Exploring a nanobody interface, swap by swap

The target is a helix-turn-helix transcriptional regulator from Levilactobacillus brevis.

Target sequence: MELAEIIGENLRVLMAISKIRVGELSTKSGISRNTITTLRKGKFKMIQTKSLQRLADCLNVTVAQLVTPFKEE

Starting nanobody, numbered sequentially along the chain: QVQLQESGGGLVQPGGSLRLSCAASGSISLIVRNGWYRQAPGKQRELVAAILYDGRTKYADSVKGRFTISRDNAKNTVYLQMNSLKPEDTAVYYCTARKFLELYDYWGQGTQVTVSS

Backbone model:
């Protein structure tokens, strides 16, 4: 699984668990709604390290967790 | 740490029903999966039912159509409704929870279910 796919899936899972929508996450993180939507798709080629840290902080996880493949089972 | 407390077990006749409850407390954020397992004497522990963070469910073939797992997020409680009970359902039932990216499940102490005439 590619890194972008891992980050995108984890972002979708964490937003679902926390019941946080794109608009709220955008406000809390300072990352644009369009960027968050692109990241959730998991097909991007680049991401700023600051964006990773901001997302991790807002979702109460570490960057390491955000880039670790999620196992549903 | 997550603490899980089962309740609702007991003795019931074949064809009867029971509802098991599992209350979660402690550090309960980031739970992505809840489950019920059972273990009969001399047998390996087996998955009975699981419910994921998005509401998807999974059941053992032996309980499909008879058992229903559900979750009340406001009460942090997971349920197992057991209908049409059979003697082969006799076991200790354990509830479980797994957090995002954690390797191991948290387990309750178990509750005895006995289906007998």
């Amino acid at each position: 699984m590619e890194l972008a796919e891992i980050i995108g899936e984890n972002l979708r899972v964490l937003m679902a668990i926390s019941k946080i929508r794109v608009g709220e996450l955008s406000t809390k993180s300072g990352i644009s709604r369009n960027t968050i939507t692109t990241l959730r798709k998991g097909k991007f080629k680049m991401i700023q390290t600051k964006s990773l840290q901001r997302l991790a902080d807002c979702l109460n996880v570490t960057v390491a967790q955000l880039v670790t493949p999620f196992k549903e089972e | 740490q997550v603490q899980l407390q089962e309740s609702g077990g007991g003795l019931v006749q074949p064809g009867g029903s029971l509802r098991l409850s599992c209350a979660a407390s402690g550090s309960i954020s980031l739970i992505v999966r809840n489950g019920w397992y059972r273990q009969a004497p001399g047998k390996q522990r087996e998955l009975v039912a699981a419910i994921l963070y998005d509401g998807r469910t999974k059941y053992a073939d032996s309980v499909k159509g008879r058992f229903t797992i559900s979750r009340d997020n406001a009460k942090n409680t997971v349920y197992l409704q057991m209908n049409s009970l059979k003697p082969e359902d006799t076991a200790v039932y354990y509830c479980t929870a797994r957090k995002f990216l954690e390797l191991y499940d948290y387990w309750g102490q178990g509750t005895q279910v006995t289906v007998s005439s």

All structures here are computed, so every effect on binding is a prediction rather than a measurement.

What happens when the starting nanobody receives S29Y+L52K+L103S+Y104D? Result: the modelled interface improves, making this candidate the running best. In CDR1, Ser29 had no steady contact, whereas Tyr29 packs against target Leu59 and Asn60 and hydrogen bonds to Ser18 and the Leu59 backbone. In CDR2, Leu52 grazed target Glu72 and Lys52 grazes Glu73. CDR3 positions 103 and 104 stay uninvolved. Binder Lys58 loses its salt bridge to target Glu73, and some packing goes too. No single swap can take the credit.

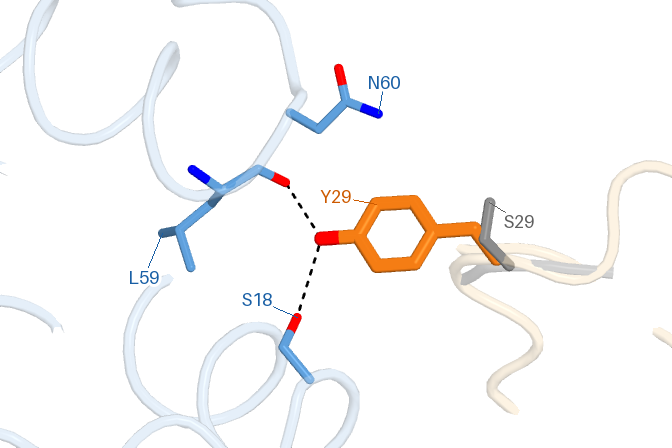
S29Y beside target Ser18, Leu59 and Asn60, with the old side chain gray, the new one orange and the target blue. Throughout, dashed lines are the polar contacts of just the one model drawn; a bond that most other predictions lack is treated as absent in the text.

How does L30Y+K52S+Y53S+F100L compare? Result: the predicted effect is strongly negative, and the running best stands. No reliable pose emerges. Binder Tyr53 had covered target Val13, Ala16 and Ile17, while Phe100 lay against Asn10, Val13, Leu14 and Phe70. Shrinking both rings plausibly leaves this largely nonpolar surface poorly filled.

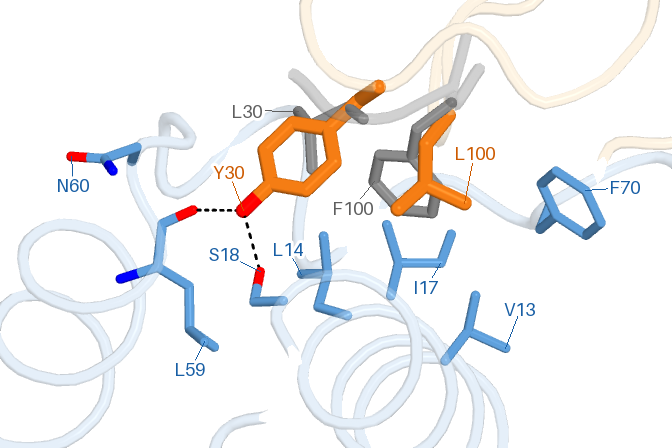
F100L and L30Y near target Val13, Leu14, Ile17 and Phe70.

What does Y29S+S103E do? Result: the modelled interaction gets stronger, and both swaps are kept. Restoring Ser29 gives up the tyrosine's contacts, and Glu103 makes no steady ones. Binder Phe100 regains target Val61, while binder Asp54 approaches the similarly charged target Glu72. These contacts do not readily explain the gain, but Tyr29 appears dispensable.

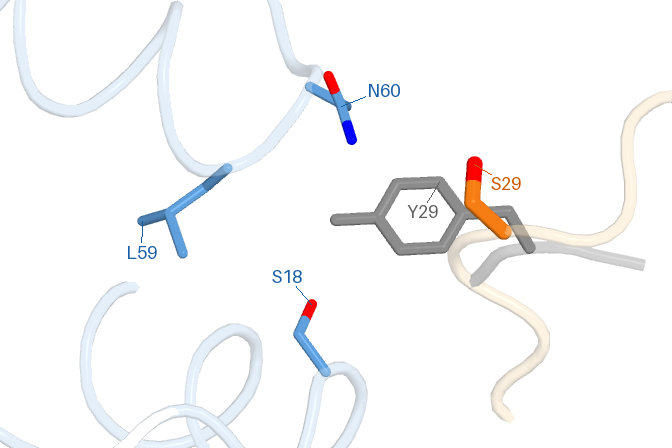
Y29S beside target Ser18, Leu59 and Asn60.

What about I31L in CDR1? Result: it is predicted to be tolerated, with little change, and is not adopted. Either isomer only brushes target Ile17, so the difference in branching probably matters little.

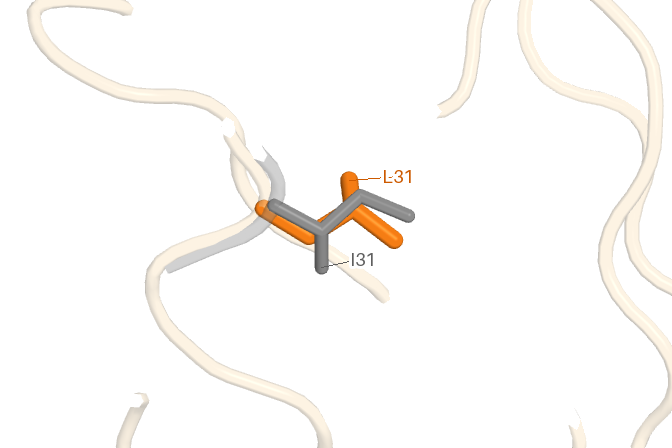
I31L, with no target residue close enough to draw.

Where does V32I+R56G+K99Y+L101G lead? Result: the modelled interface deteriorates sharply, so the candidate is dropped. Binder Arg56 had a salt bridge to target Glu72, and Leu101 packed against target Gln65, Thr68 and Phe70. Glycine, lacking a side chain, preserves little of either role, which is a likely cost. Position 32 trades target Ile17 for Phe70, and position 99 remains uninvolved.

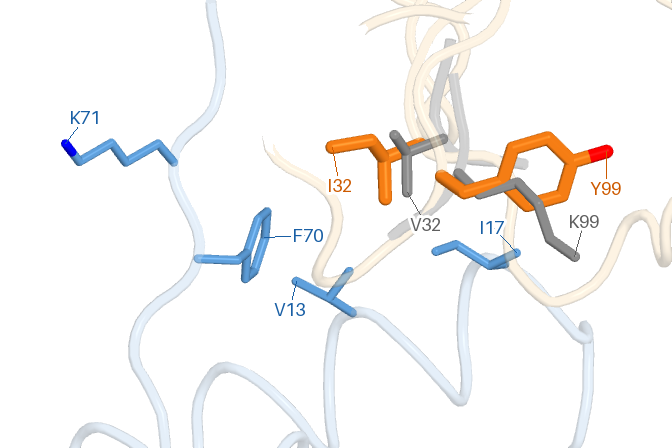
V32I and K99Y near target Val13, Ile17, Phe70 and Lys71.

And I31L+R33K, both in CDR1? Result: the modelled interaction is about the same, and the running best stays. Leu31 again brushes target Ile17. Arg33 formed a salt bridge with target Glu73, which Lys33 scarcely reaches, suggesting that this bridge contributes little.

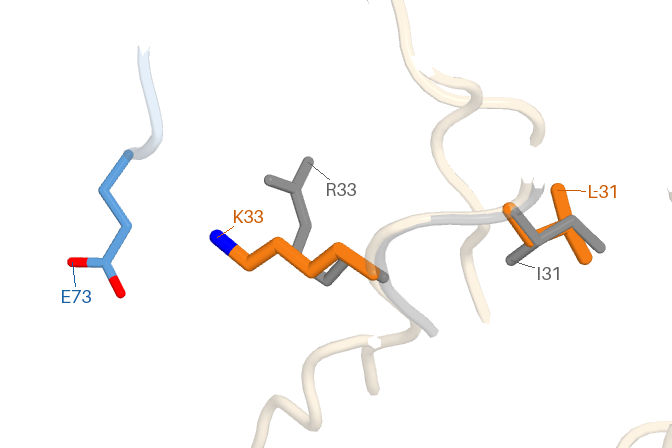
R33K and I31L, with target Glu73.

How does L30F+V32W+K52N+R56N fare? Result: it is predicted to be very damaging and is set aside. Phe30 extends the packing from target Val61 to Leu14 and Asn60, and Trp32 extends it from Ile17 to Phe70 and Glu72. However, the neutral asparagines lose the salt bridges that Lys52 and Arg56 make to target Glu72 in the running best. Binder Phe100 also leaves target Val61. The added packing may not repay these losses.

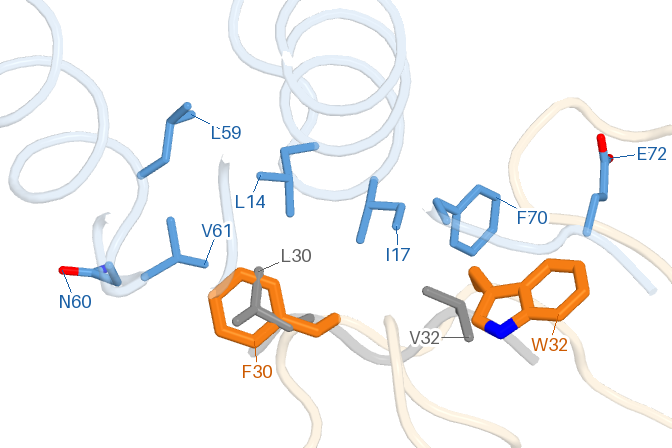
L30F and V32W among target Leu14, Ile17, Val61, Phe70 and Glu72.

What follows from I31L+R33G+Y53F+R56A? Result: the predicted effect is heavily negative, and nothing is kept. The complex has no dependable pose. I31L alone was neutral, which points toward the other swaps: they remove the arginines paired with target Glu73 and Glu72, along with the hydroxyl of binder Tyr53.

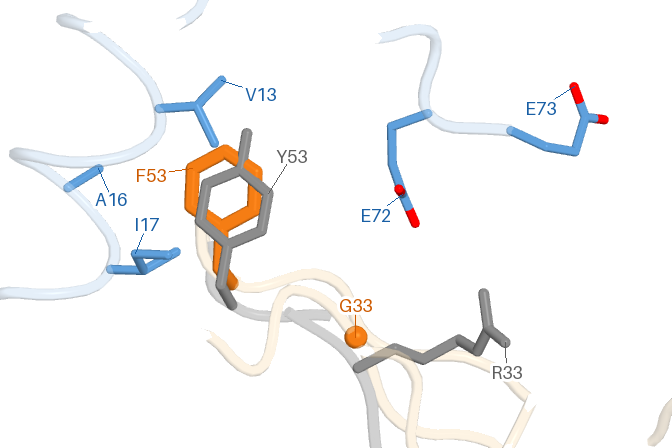
Y53F and R33G near target Val13, Ala16, Ile17, Glu72 and Glu73.

What does F100V do by itself? Result: the modelled interaction gets much weaker, so Phe100 stays. Its ring spans target Asn10, Val13, Leu14, Val61 and Phe70, and with valine the nanobody cannot be placed confidently. Valine is hydrophobic too, but presumably too small for this patch.

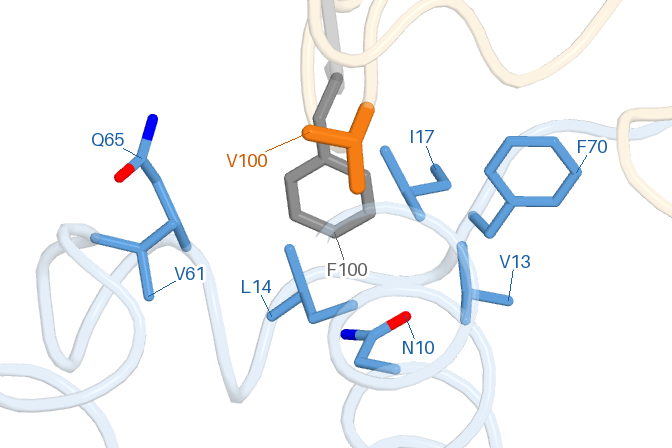
F100V facing target Asn10, Val13, Leu14, Val61 and Phe70.

What about Y53E+L101W? Result: the modelled interface deteriorates badly, and the pair is discarded. There is no trustworthy pose to inspect. Glutamate brings charge where Tyr53 covered nonpolar target Val13, Ala16 and Ile17, and tryptophan may crowd Leu101's place by target Gln65, Thr68 and Phe70. Either could be responsible.

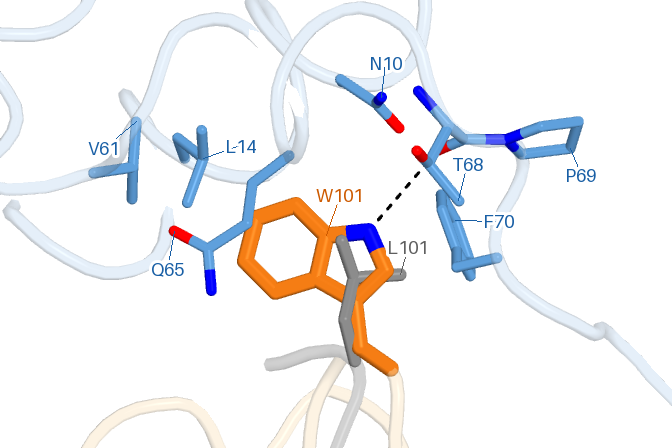
L101W near target Gln65, Thr68, Pro69 and Phe70.

How does D54E in CDR2 compare? Result: the predicted effect is negative, and Asp54 is retained. Both acids sit near the negatively charged target Glu72. The longer one might feel more repulsion, though the unchanged contact does not settle the reason.

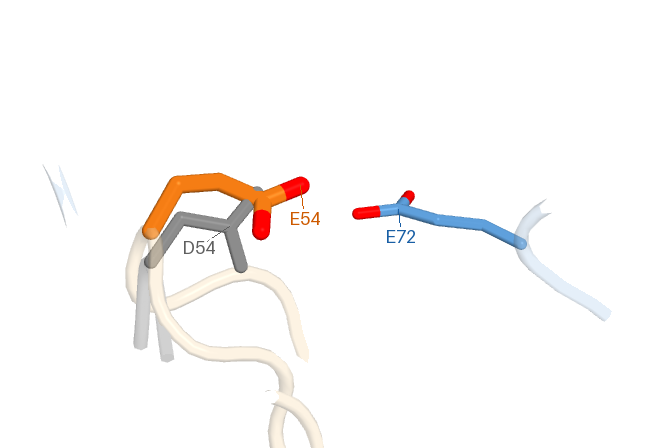
D54E beside target Glu72.

What happens with V32Y in CDR1? Result: the modelled interface improves greatly, giving a new running best. Val32 packed only against target Ile17. Tyr32 keeps that contact, reaches Phe70 and Glu72, and hydrogen bonds to the Glu73 backbone. Binder Lys52 now bonds to that backbone too, and binder Tyr53 packs against target Glu72. A ring tipped with a hydroxyl seems well suited to linking the nonpolar patch with the target's acidic tail.

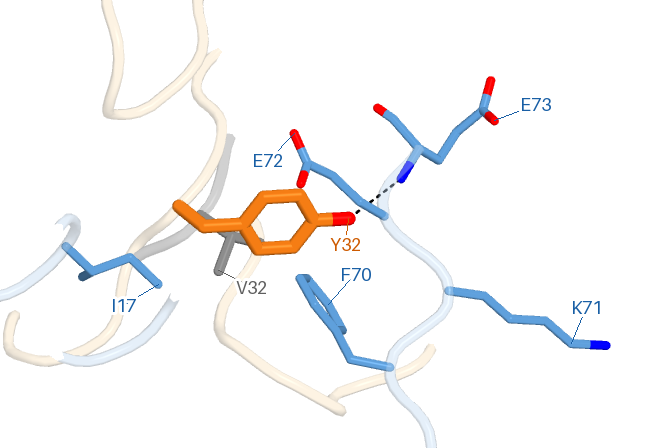
V32Y among target Ile17, Phe70, Glu72 and Glu73.

Where does Y32H+Y53N take this design? Result: the modelled interaction becomes far weaker, so both tyrosines remain. His32 holds target Ile17 and Phe70 but loses Glu72 and the Glu73 backbone bond. Asn53 keeps target Ile17 and a backbone hydrogen bond to Lys19, but loses Tyr53's packing on Ala16 and Glu72 and its hydrogen bond to Glu72. Both replacements seem too short, despite binder Arg33 regaining its bridge to target Glu73.

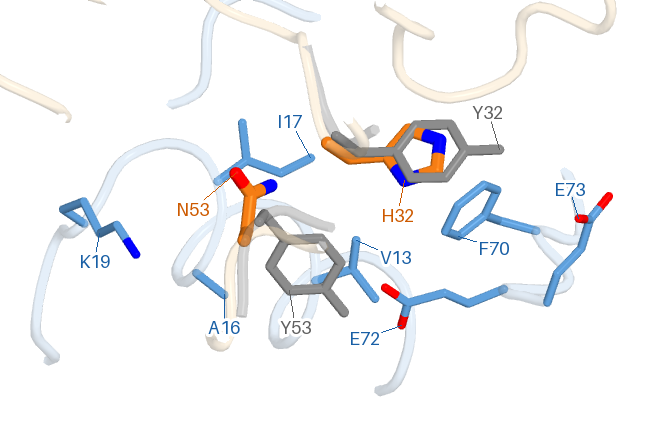
Y53N and Y32H near target Ala16, Ile17, Lys19, Phe70, Glu72 and Glu73.

And R56Y+F100V? Result: the pair is predicted to be severely damaging and is left behind. No convincing pose forms. Tyrosine cannot reproduce Arg56's salt bridge to target Glu72, but F100V was already very costly alone and could account for the outcome.

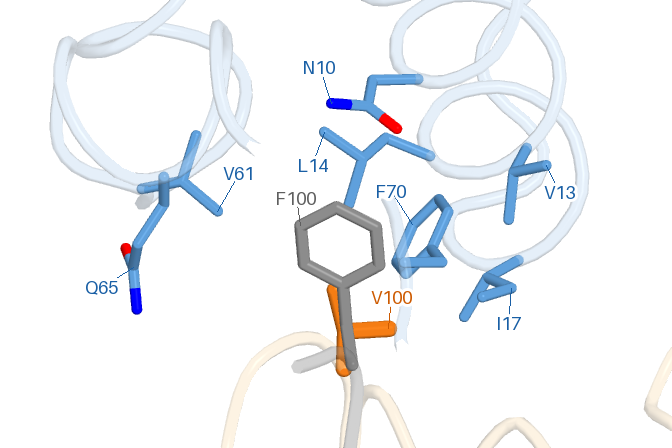
F100V near target Val13, Leu14, Ile17, Val61 and Phe70.

How does K52G+F100E fare? Result: the predicted effect is markedly negative, leaving the running best unchanged. The pose is again uncertain. Glycine removes the lysine that engaged target Glu72 and the Glu73 backbone. Glutamate puts a charge where Phe100 met mostly hydrophobic target residues, which offer little to compensate for burying it.

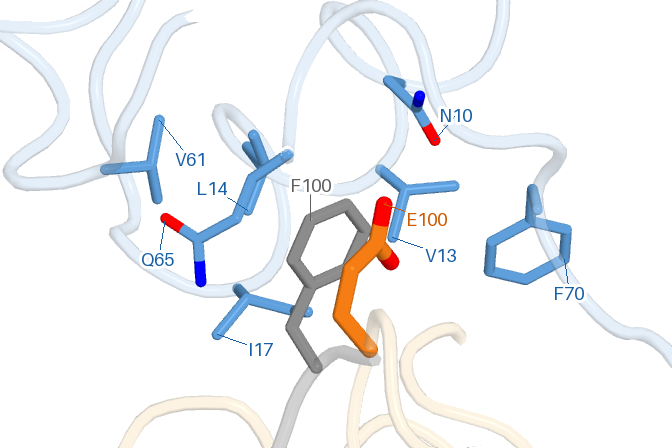
F100E facing target Asn10, Val13, Leu14, Val61 and Phe70.

What comes of Y32I+R56I+L101G+E103S? Result: the modelled interface deteriorates steeply, and none is carried forward. Ile32 retains target Ile17 and Phe70 but lets go of Glu72 and Glu73. Ile56 loses the salt bridge, Gly101 loses the leucine's packing, and position 103 still has no steady contact. Binder Leu30, Lys52 and Tyr53 also shed contacts, suggesting a broad loosening.

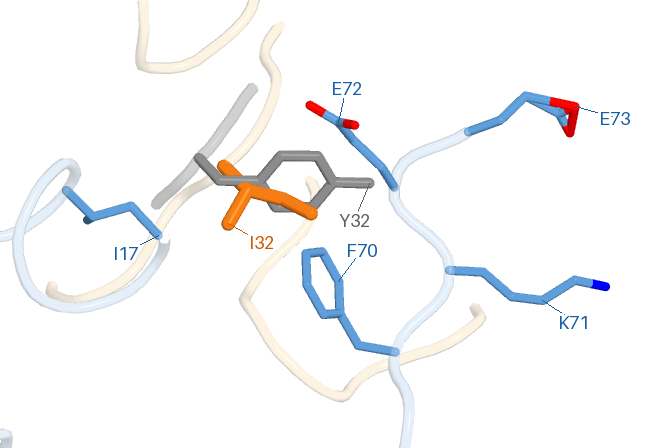
Y32I beside target Ile17, Phe70, Glu72 and Glu73.

What does Y32W+F100W do? Result: the modelled interaction is much weaker, so the running best holds. Trp32 packs against the same target residues as tyrosine, but neither it nor binder Lys52 bonds to the target Glu73 backbone. Trp100 gains target Gln65 and loses Val13. Exact fit and hydrogen bonding appear to count for more than ring size.

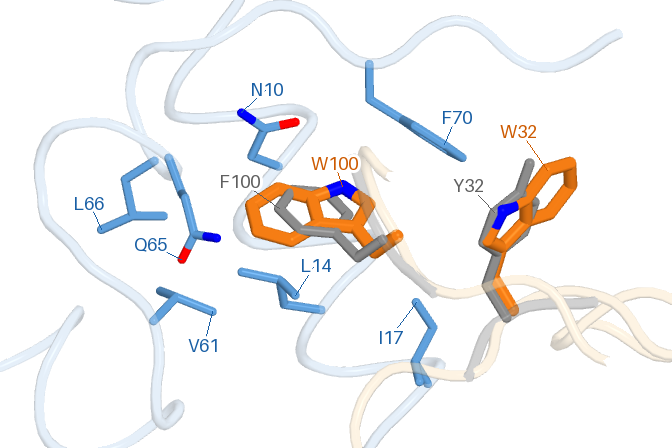
F100W and Y32W among target Leu14, Ile17, Val61, Gln65 and Phe70.

What about K58N+L101Y? Result: it is predicted to be highly damaging and is not taken up. Neither residue at CDR2 position 58 makes steady contact. Tyr101 keeps target Gln65 and Thr68 but loses Phe70, while binder Tyr53 loses target Glu72 and binder Leu30 shifts from target Val61 to Asn60. The bulkier residue at 101 may displace the nanobody, although it was not tried alone.

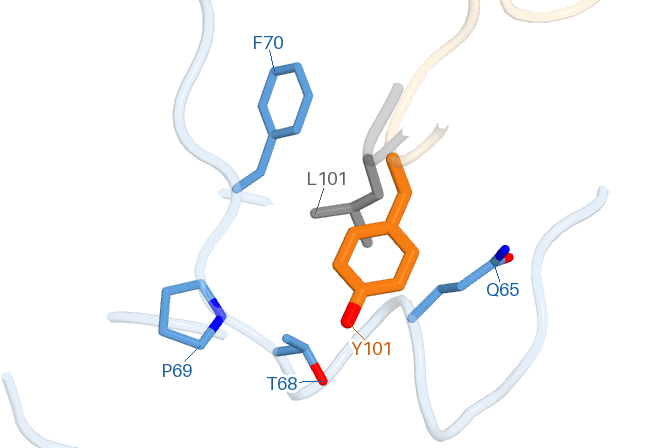
L101Y near target Gln65, Thr68, Pro69 and Phe70.

The best design overall is the V32Y candidate, which differs from the start by V32Y+L52K+L103E+Y104D. Its modelled interface is confident and far better than the starting one.

Final sequence: QVQLQESGGGLVQPGGSLRLSCAASGSISLIYRNGWYRQAPGKQRELVAAIKYDGRTKYADSVKGRFTISRDNAKNTVYLQMNSLKPEDTAVYYCTARKFLEEDDYWGQGTQVTVSS

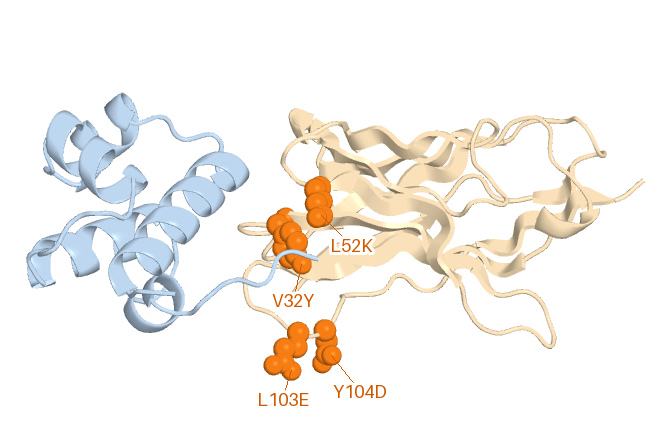
The final complex, with the target pale blue, the binder pale orange and side chains that differ from the start as orange spheres.

So what does this target want from a binder? The predictions favor Phe100 filling the patch around target Val13, Leu14, Val61 and Phe70, and Tyr32 reaching from target Ile17 and Phe70 to the Glu73 backbone. Single swaps support both choices.

On the less direct evidence of combined swaps, they also favor Tyr53 over target Ala16 and Ile17, a medium-sized hydrophobic Leu101 against target Gln65, Thr68 and Phe70, and positive Lys52 and Arg56 beside target Glu72. Conservative swaps at binder positions 31 and 33 look neutral.

The predictions argue against shrinking the key aromatic residues, putting charge on the nonpolar patch, stripping the positive partners from target Glu72 or lengthening binder Asp54. Nor do they reward bulk for its own sake: every candidate that introduced tryptophan fared much worse, though always with other swaps present.